User: What surface of the DUF7716 domain-containing protein from Actinomycetes does this minibinder cover?

Target sequence: MTWEGVLADVPQFRRELPHVFFQRCPTRGYEPCLAVDEDEFEPNEDVPAVARSRGFTHGLPADDVFQVMENLRQQDPHADRDVLLRAITHSFEWDAFIDLSEI

Starting binder: SERERIRRQYESFKAMYDRFLARHPGAPRSLRLASKELLRLYREALETGDFSLVSERAAARLRRRIERYAAQ

Predicted starting complex, target first:
Amino acid sequence: MTWEGVLADVPQFRRELPHVFFQRCPTRGYEPCLAVDEDEFEPNEDVPAVARSRGFTHGLPADDVFQVMENLRQQDPHADRDVLLRAITHSFEWDAFIDLSEI
Amino acid sequence: SERERIRRQYESFKAMYDRFLARHPGAPRSLRLASKELLRLYREALETGDFSLVSERAAARLRRRIERYAAQ
Repeated sequence: MTWEGVLADVPQFRRELPHVFFQRCPTRGYEPCLAVDEDEFEPNEDVPAVARSRGFTHGLPADDVFQVMENLRQQDPHADRDVLLRAITHSFEWDAFIDLSEI
Repeated sequence: SERERIRRQYESFKAMYDRFLARHPGAPRSLRLASKELLRLYREALETGDFSLVSERAAARLRRRIERYAAQ
């Protein structure tokens, strides 16, 4: 799947508690990602084999993606996909919501 | 009632998870993040009345992962 698809589907998708794995922080909506559920993990692993073998070593829970989207919409309801991807990257790198007034 | 059932599920999961963390401070980050996500969805369901936010199947998968980790 792609980040474009994740961003469109996450409001419903998050209920299934999937993790969204990616190869690198996305800058474009066409970039690939992989959704896995808890059944895919060995108990003590952070990156399941199905993701690791394909280089998808970075992960976020889908509800974290949703929370980033909702936070960004409160700041700028017209934010486009590129700004959403920057906000997701910021959240992954800094464990904090982006602040548009600082950029 | 469905609200009361979800509230009991929430309280049960939270109590179990709090005990789990006390015994397993080194639990994987992915497991801890998923658990926080489920707790957030329970609270949102109880606040909004949208109980479909909690997938019982997904919650069961997470409980199984926690139990498998604890059994090692």

Model: It covers a largely acidic surface: the target's Arg14 to Leu17, a stretch from Asp37 to Asp46, and a patch from Pro61 to Gln67. The binder meets it mainly with its second and third helices. All structures and binding effects here are computed predictions, with no experimental measurements behind them.

User: Each trial is compared with the best design so far, the template. Binder Tyr69, in helix 3, rests on the target's Pro43 and Asn44. Does the substitution Y69F improve affinity?

Model: No, predicted affinity is steady, and the template stays. Phenylalanine keeps the same contacts, suggesting that the hydroxyl adds little.

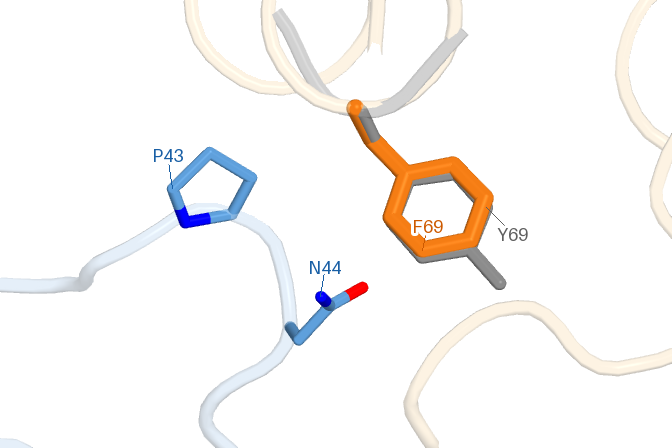
Y69F beside target Pro43 and Asn44, with the old side chain gray, the new one orange and target residues blue. The close-ups each come from a single predicted structure, whose polar contacts are dashed; the text counts only contacts that most of the models share.

User: Binder Ser30, in helix 2, sits against the target's Phe41 and hydrogen-bonds to Asp46 and the Glu45 backbone. Would S30R hurt the grip?

Model: Yes, predicted binding is far weaker, so serine stays. No reliable bound arrangement emerges. Arginine's charge suits this acidic loop, but it is probably too large for serine's niche.

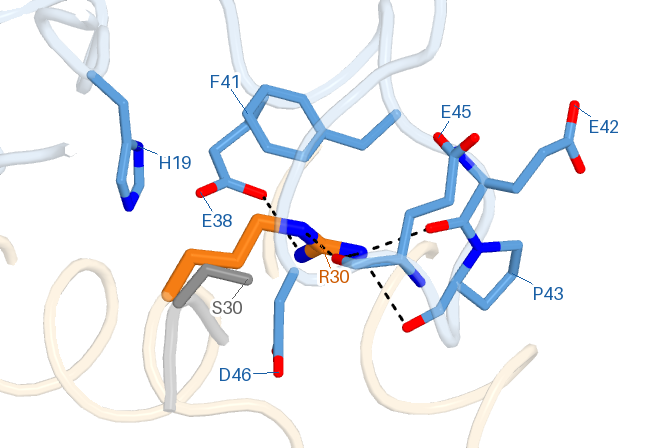
S30R with target Phe41, Glu45, Asp46 and their neighbors.

User: Binder Glu44 forms a salt bridge with target Arg14, Ser55 hydrogen-bonds to target Glu16, and Ala59 grazes target Leu17. Summarise the consequence of E44Q+S55N+A59F.

Model: Reduced binding is predicted, and the set is dropped. Gln44 only brushes Arg14, Asn55 keeps the hydrogen bond, and Phe59 finds no consistent partner. This trial cannot separate their effects.

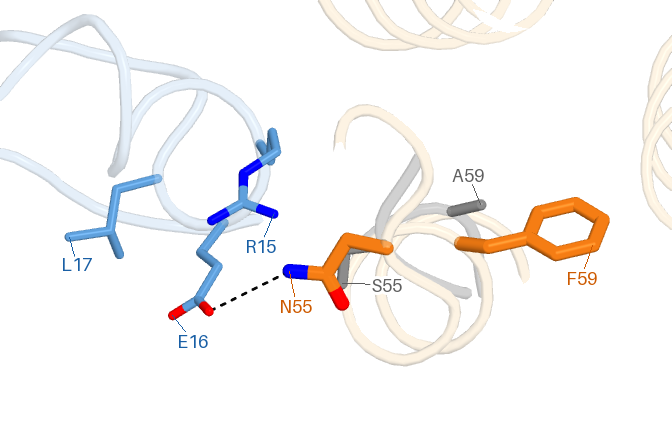
S55N and A59F near target Arg15, Glu16 and Leu17.

User: Binder Leu41, in helix 2, lies against the target's Arg14. Does L41N bind less or more avidly than the template?

Model: Less avidly, by prediction, so leucine stays. Asn41 hydrogen-bonds to Arg14, but binder Glu37 loses its hold on target Leu17 and the Asp63 backbone, and binder Arg40 leaves target Gln67. Leucine's nonpolar bulk may help seat the whole helix.

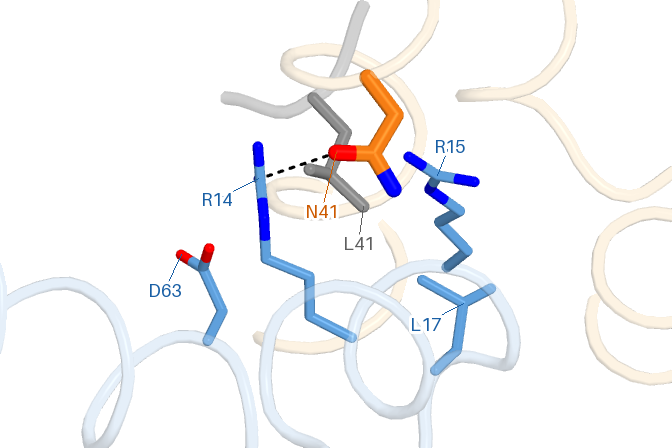
L41N with target Arg14, Arg15, Leu17 and Asp63.

User: Binder Leu62, in helix 3, contacts the target's Glu38. Does L62V do anything to binding?

Model: Yes, it strengthens predicted binding and enters the template. Valine only skims target Leu17 and Glu38, but binder Leu41 now reaches Leu17, and binder Arg65 hydrogen-bonds to the target's Pro43 backbone. A smaller nonpolar side chain may let its neighbors settle closer.

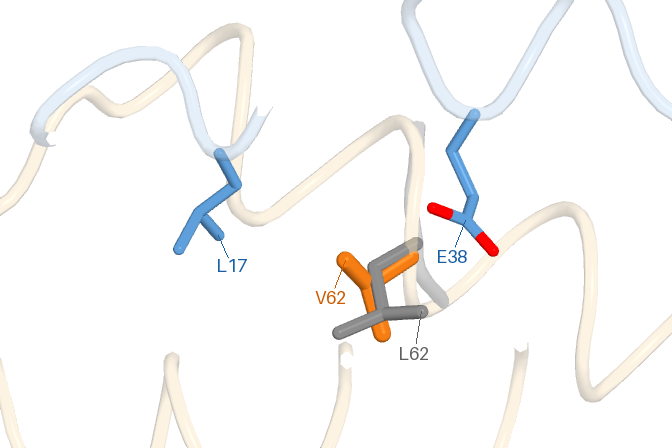
L62V beside target Leu17 and Glu38.

User: Binder Arg61, in helix 3, forms salt bridges with the target's Glu16 and Asp37, bonds to the Glu16 backbone and touches Asp39. Does R61A improve affinity?

Model: No, predicted affinity drops, and arginine is kept. Alanine makes only glancing contact with target Glu38 and Asp39. Binder Arg57 picks up Asp37, but apparently cannot replace a long, positive side chain spanning these acids.

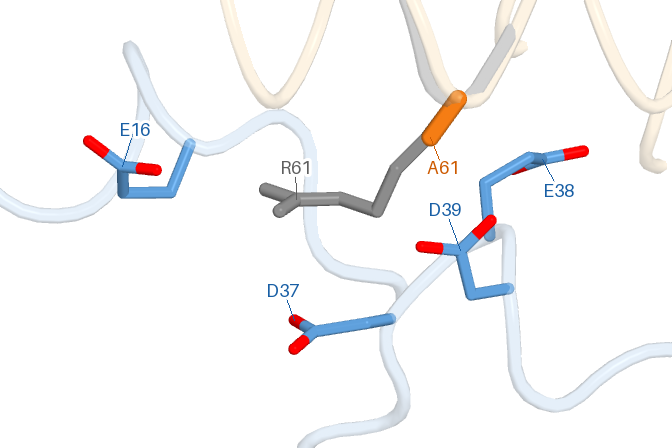
R61A with target Glu16, Asp37, Glu38 and Asp39.

User: In the template, binder Glu37 on helix 2 touches the target's Pro61 and Asp63 and lies near Asp64. Would E37P hurt the grip?

Model: No, it is predicted to improve it, and E37P joins L62V in the template. Proline keeps the Pro61 and Asp63 contacts. At target Arg15, binder Ser52 gains a backbone hydrogen bond while binder Asp50 loses a salt bridge. Removing a negative charge beside the aspartates probably outweighs proline's usual cost to a helix.

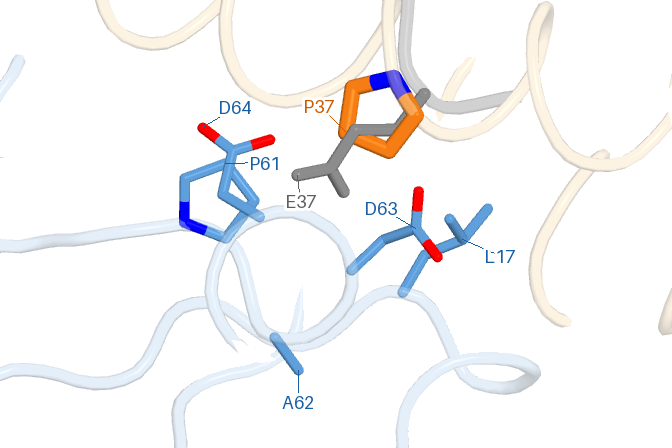
E37P near target Leu17, Pro61, Asp63 and Asp64.

User: Binder Arg68, in helix 3, pairs with the target's Glu42 and leans on Pro43. Summarise the consequence of R68K.

Model: Predicted binding is essentially unaltered, so the template stands. Lysine loses the salt bridge and just grazes Pro43. That bridge may be worth little because it sits at the edge, where water competes.

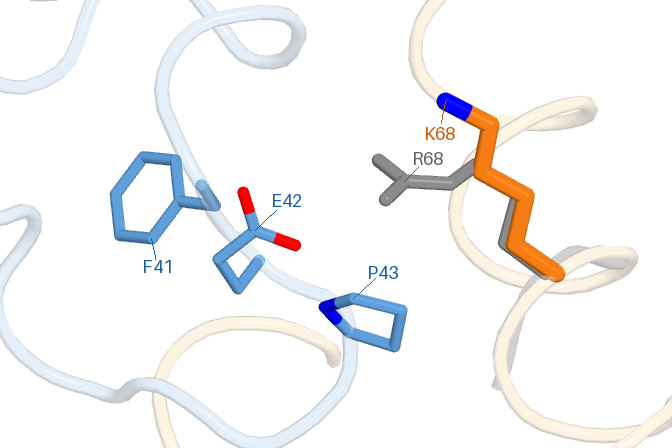
R68K with target Phe41, Glu42 and Pro43.

User: Binder Pro37 touches target Pro61 and Asp63, Ser55 bonds to target Glu16, and Arg68 meets target Glu42 and Pro43. Does P37S+S55N+R68K bind less or more avidly?

Model: More avidly, by prediction, and all three enter the template. Ser37 rests on Asp63, Asn55 bonds to Glu16, and Lys68 lies on Pro43. Binder Arg29 gains a salt bridge to target Asp95, and binder Arg65 settles against Pro43. Serine may suit the helix better than proline while staying small and uncharged. R68K alone was neutral, but the contributions of the other two are not isolated.

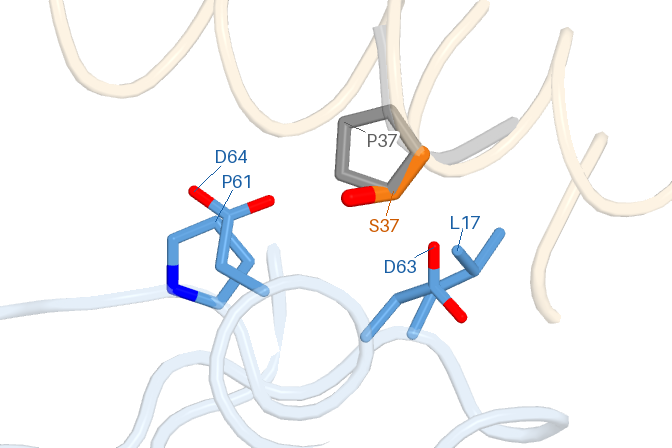
P37S near target Leu17, Pro61, Asp63 and Asp64.

User: Binder Leu33 touches target Pro61, Arg40 bridges target Asp63 and Asp64 and contacts Gln67, and Val62 skims target Leu17 and Glu38. Does L33Y+R40N+V62N do anything to binding?

Model: Yes, it greatly weakens predicted binding and is discarded. Tyr33 still meets Pro61, Asn40 hydrogen-bonds to Asp63, and Asn62 to Glu38. Binder Arg29 loses target Asp95, and binder Leu41 loses Leu17. Giving up Arg40's salt bridges is a plausible cause, though the other substitutions may contribute.

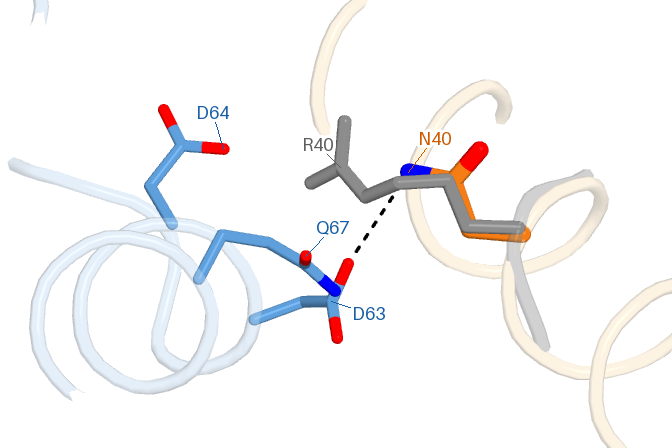
R40N with target Asp63, Asp64 and Gln67.

User: Along helix 2, binder Ser37 touches target Asp63, Leu38 lies on target Leu17, and Glu44 pairs with target Arg14. Does S37R+L38Q+E44Q improve affinity?

Model: No, predicted affinity drops sharply, and the template is unchanged. There is no dependable bound structure to inspect. Crowding by Arg37 or the loss of nonpolar cover over Leu17 could be responsible.

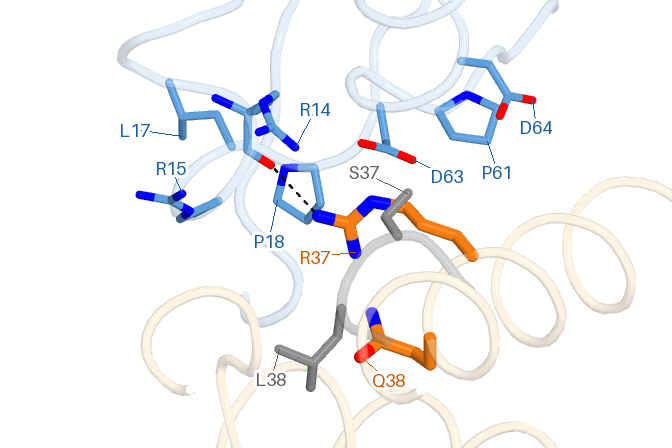
S37R and L38Q near target Leu17, Pro61, Asp63 and their neighbors.

User: Binder Leu53, in the loop before helix 3, rests against the target's Arg15. Would L53I hurt the grip?

Model: No, predicted binding holds steady, and leucine stays. Isoleucine keeps the contact, although binder Ser52 loses a hydrogen bond to Arg15 and binder Leu41 leaves target Arg14. Either nonpolar shape seems adequate here.

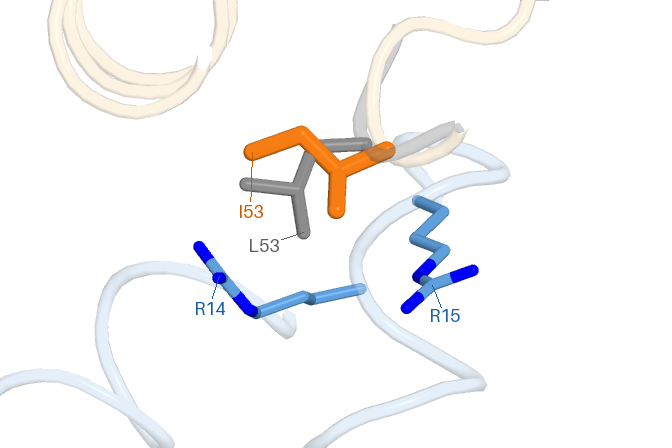
L53I beside target Arg14 and Arg15.

User: Binder Glu44 has its salt bridge to the target's Arg14. Summarise the consequence of E44Q alone.

Model: Unaltered binding is predicted, so glutamate remains. Glutamine hydrogen-bonds to Arg14, which appears to be enough. This suggests that the earlier losses involving E44Q owe more to the accompanying substitutions.

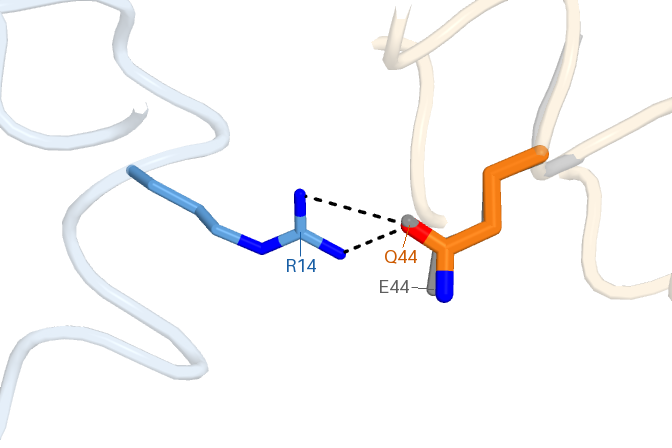
E44Q beside target Arg14.

User: Binder Pro28 touches target Asn44, and Arg40 holds target Asp63, Asp64 and Gln67. Binder Arg65 pairs with target Glu38, lies on Phe41 and Pro43, and bonds to the Pro43 and Glu45 backbones. Does P28K+R40L+R65K bind less or more avidly?

Model: Far less avidly, by prediction, so none is kept. Lys28 takes up a salt bridge with Glu38 and contacts Phe41 to Pro43. Leu40 hardly reaches Asp63, and Lys65 retains only Glu38. Binder Ser30 loses its side-chain hold on target Asp46, and Arg29 loses target Asp95. Losing both arginines probably matters, but blame cannot be apportioned.

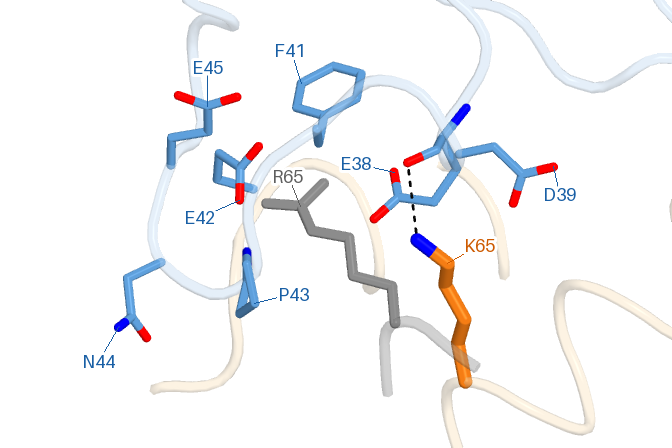
R65K with the target's Glu38, Asp39 and Phe41 to Glu45.

User: Binder Leu33, in helix 2, sits on the target's Pro61. Does L33E do anything to binding?

Model: Not really, it is predicted to be neutral, and leucine stays. Glutamate still touches Pro61, but lies near the like-charged target Asp64, and binder Arg29 loses target Asp95. The contacts don't explain why this costs so little.

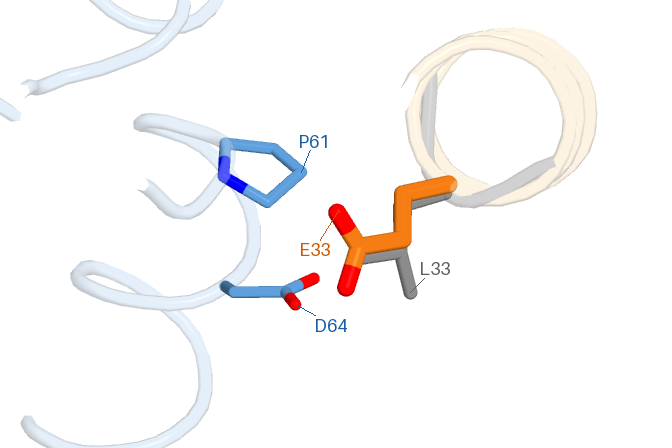
L33E with target Pro61 and Asp64.

User: Binder Arg65, in helix 3, links the target's Glu38 with the loop from Phe41 to Glu45. Does R65E improve affinity?

Model: No, predicted affinity drops, so arginine stays. Glutamate touches target Glu38 and Asp39 but loses the salt bridge and backbone bonds. Binder Ser30 shifts from target Asp46 toward His19 and Glu38. Arginine's charge and its ability to donate hydrogen bonds likely hold this acidic loop in place.

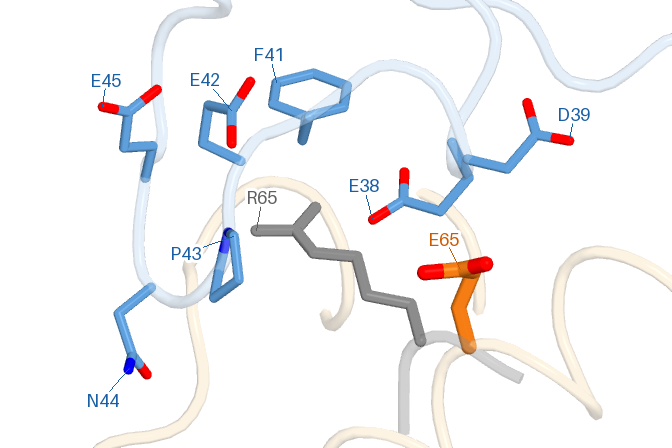
R65E with the target's Glu38, Asp39 and Phe41 to Glu45.

User: Which design is best overall, and what does this target want?

Model: The best carries E37S+S55N+L62V+R68K and is predicted to bind far better than the starting design.

Final binder: SERERIRRQYESFKAMYDRFLARHPGAPRSLRLASKSLLRLYREALETGDFSLVNERAAARVRRRIEKYAAQ

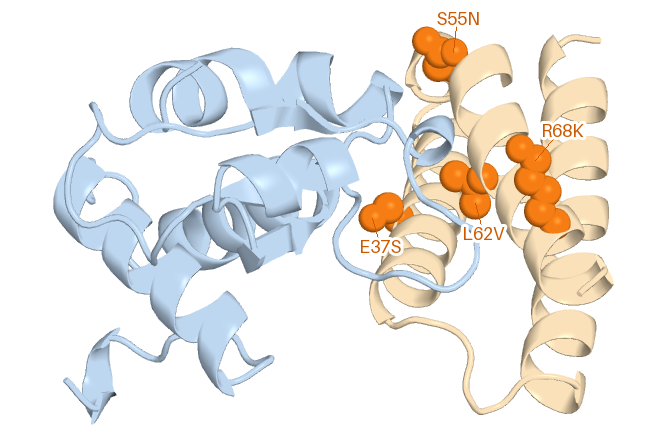
The final complex, with the target pale blue, the binder pale orange and side chains that differ from the start as orange spheres.

The predictions favor arginine at binder positions 61 and 65, facing the target's Glu16 and its Glu38 to Glu45 stretch. They probably also favor Arg40 against target Asp63 and Asp64, though it changes only in combinations. Binder position 30 suits a small hydrogen-bonding serine beside target Asp46, and position 37 a small, uncharged residue beside target Asp63. Around target Leu17, nonpolar binder side chains fare best: Leu41, a compact Val62 and, less certainly, Leu38.

Binder positions 33, 44, 53, 68 and 69 tolerate the single substitutions tried. The predictions argue against bulk at 30, negative charge at 37 or 65, a short polar residue at 41, and trimming the arginines that reach the target's central acids.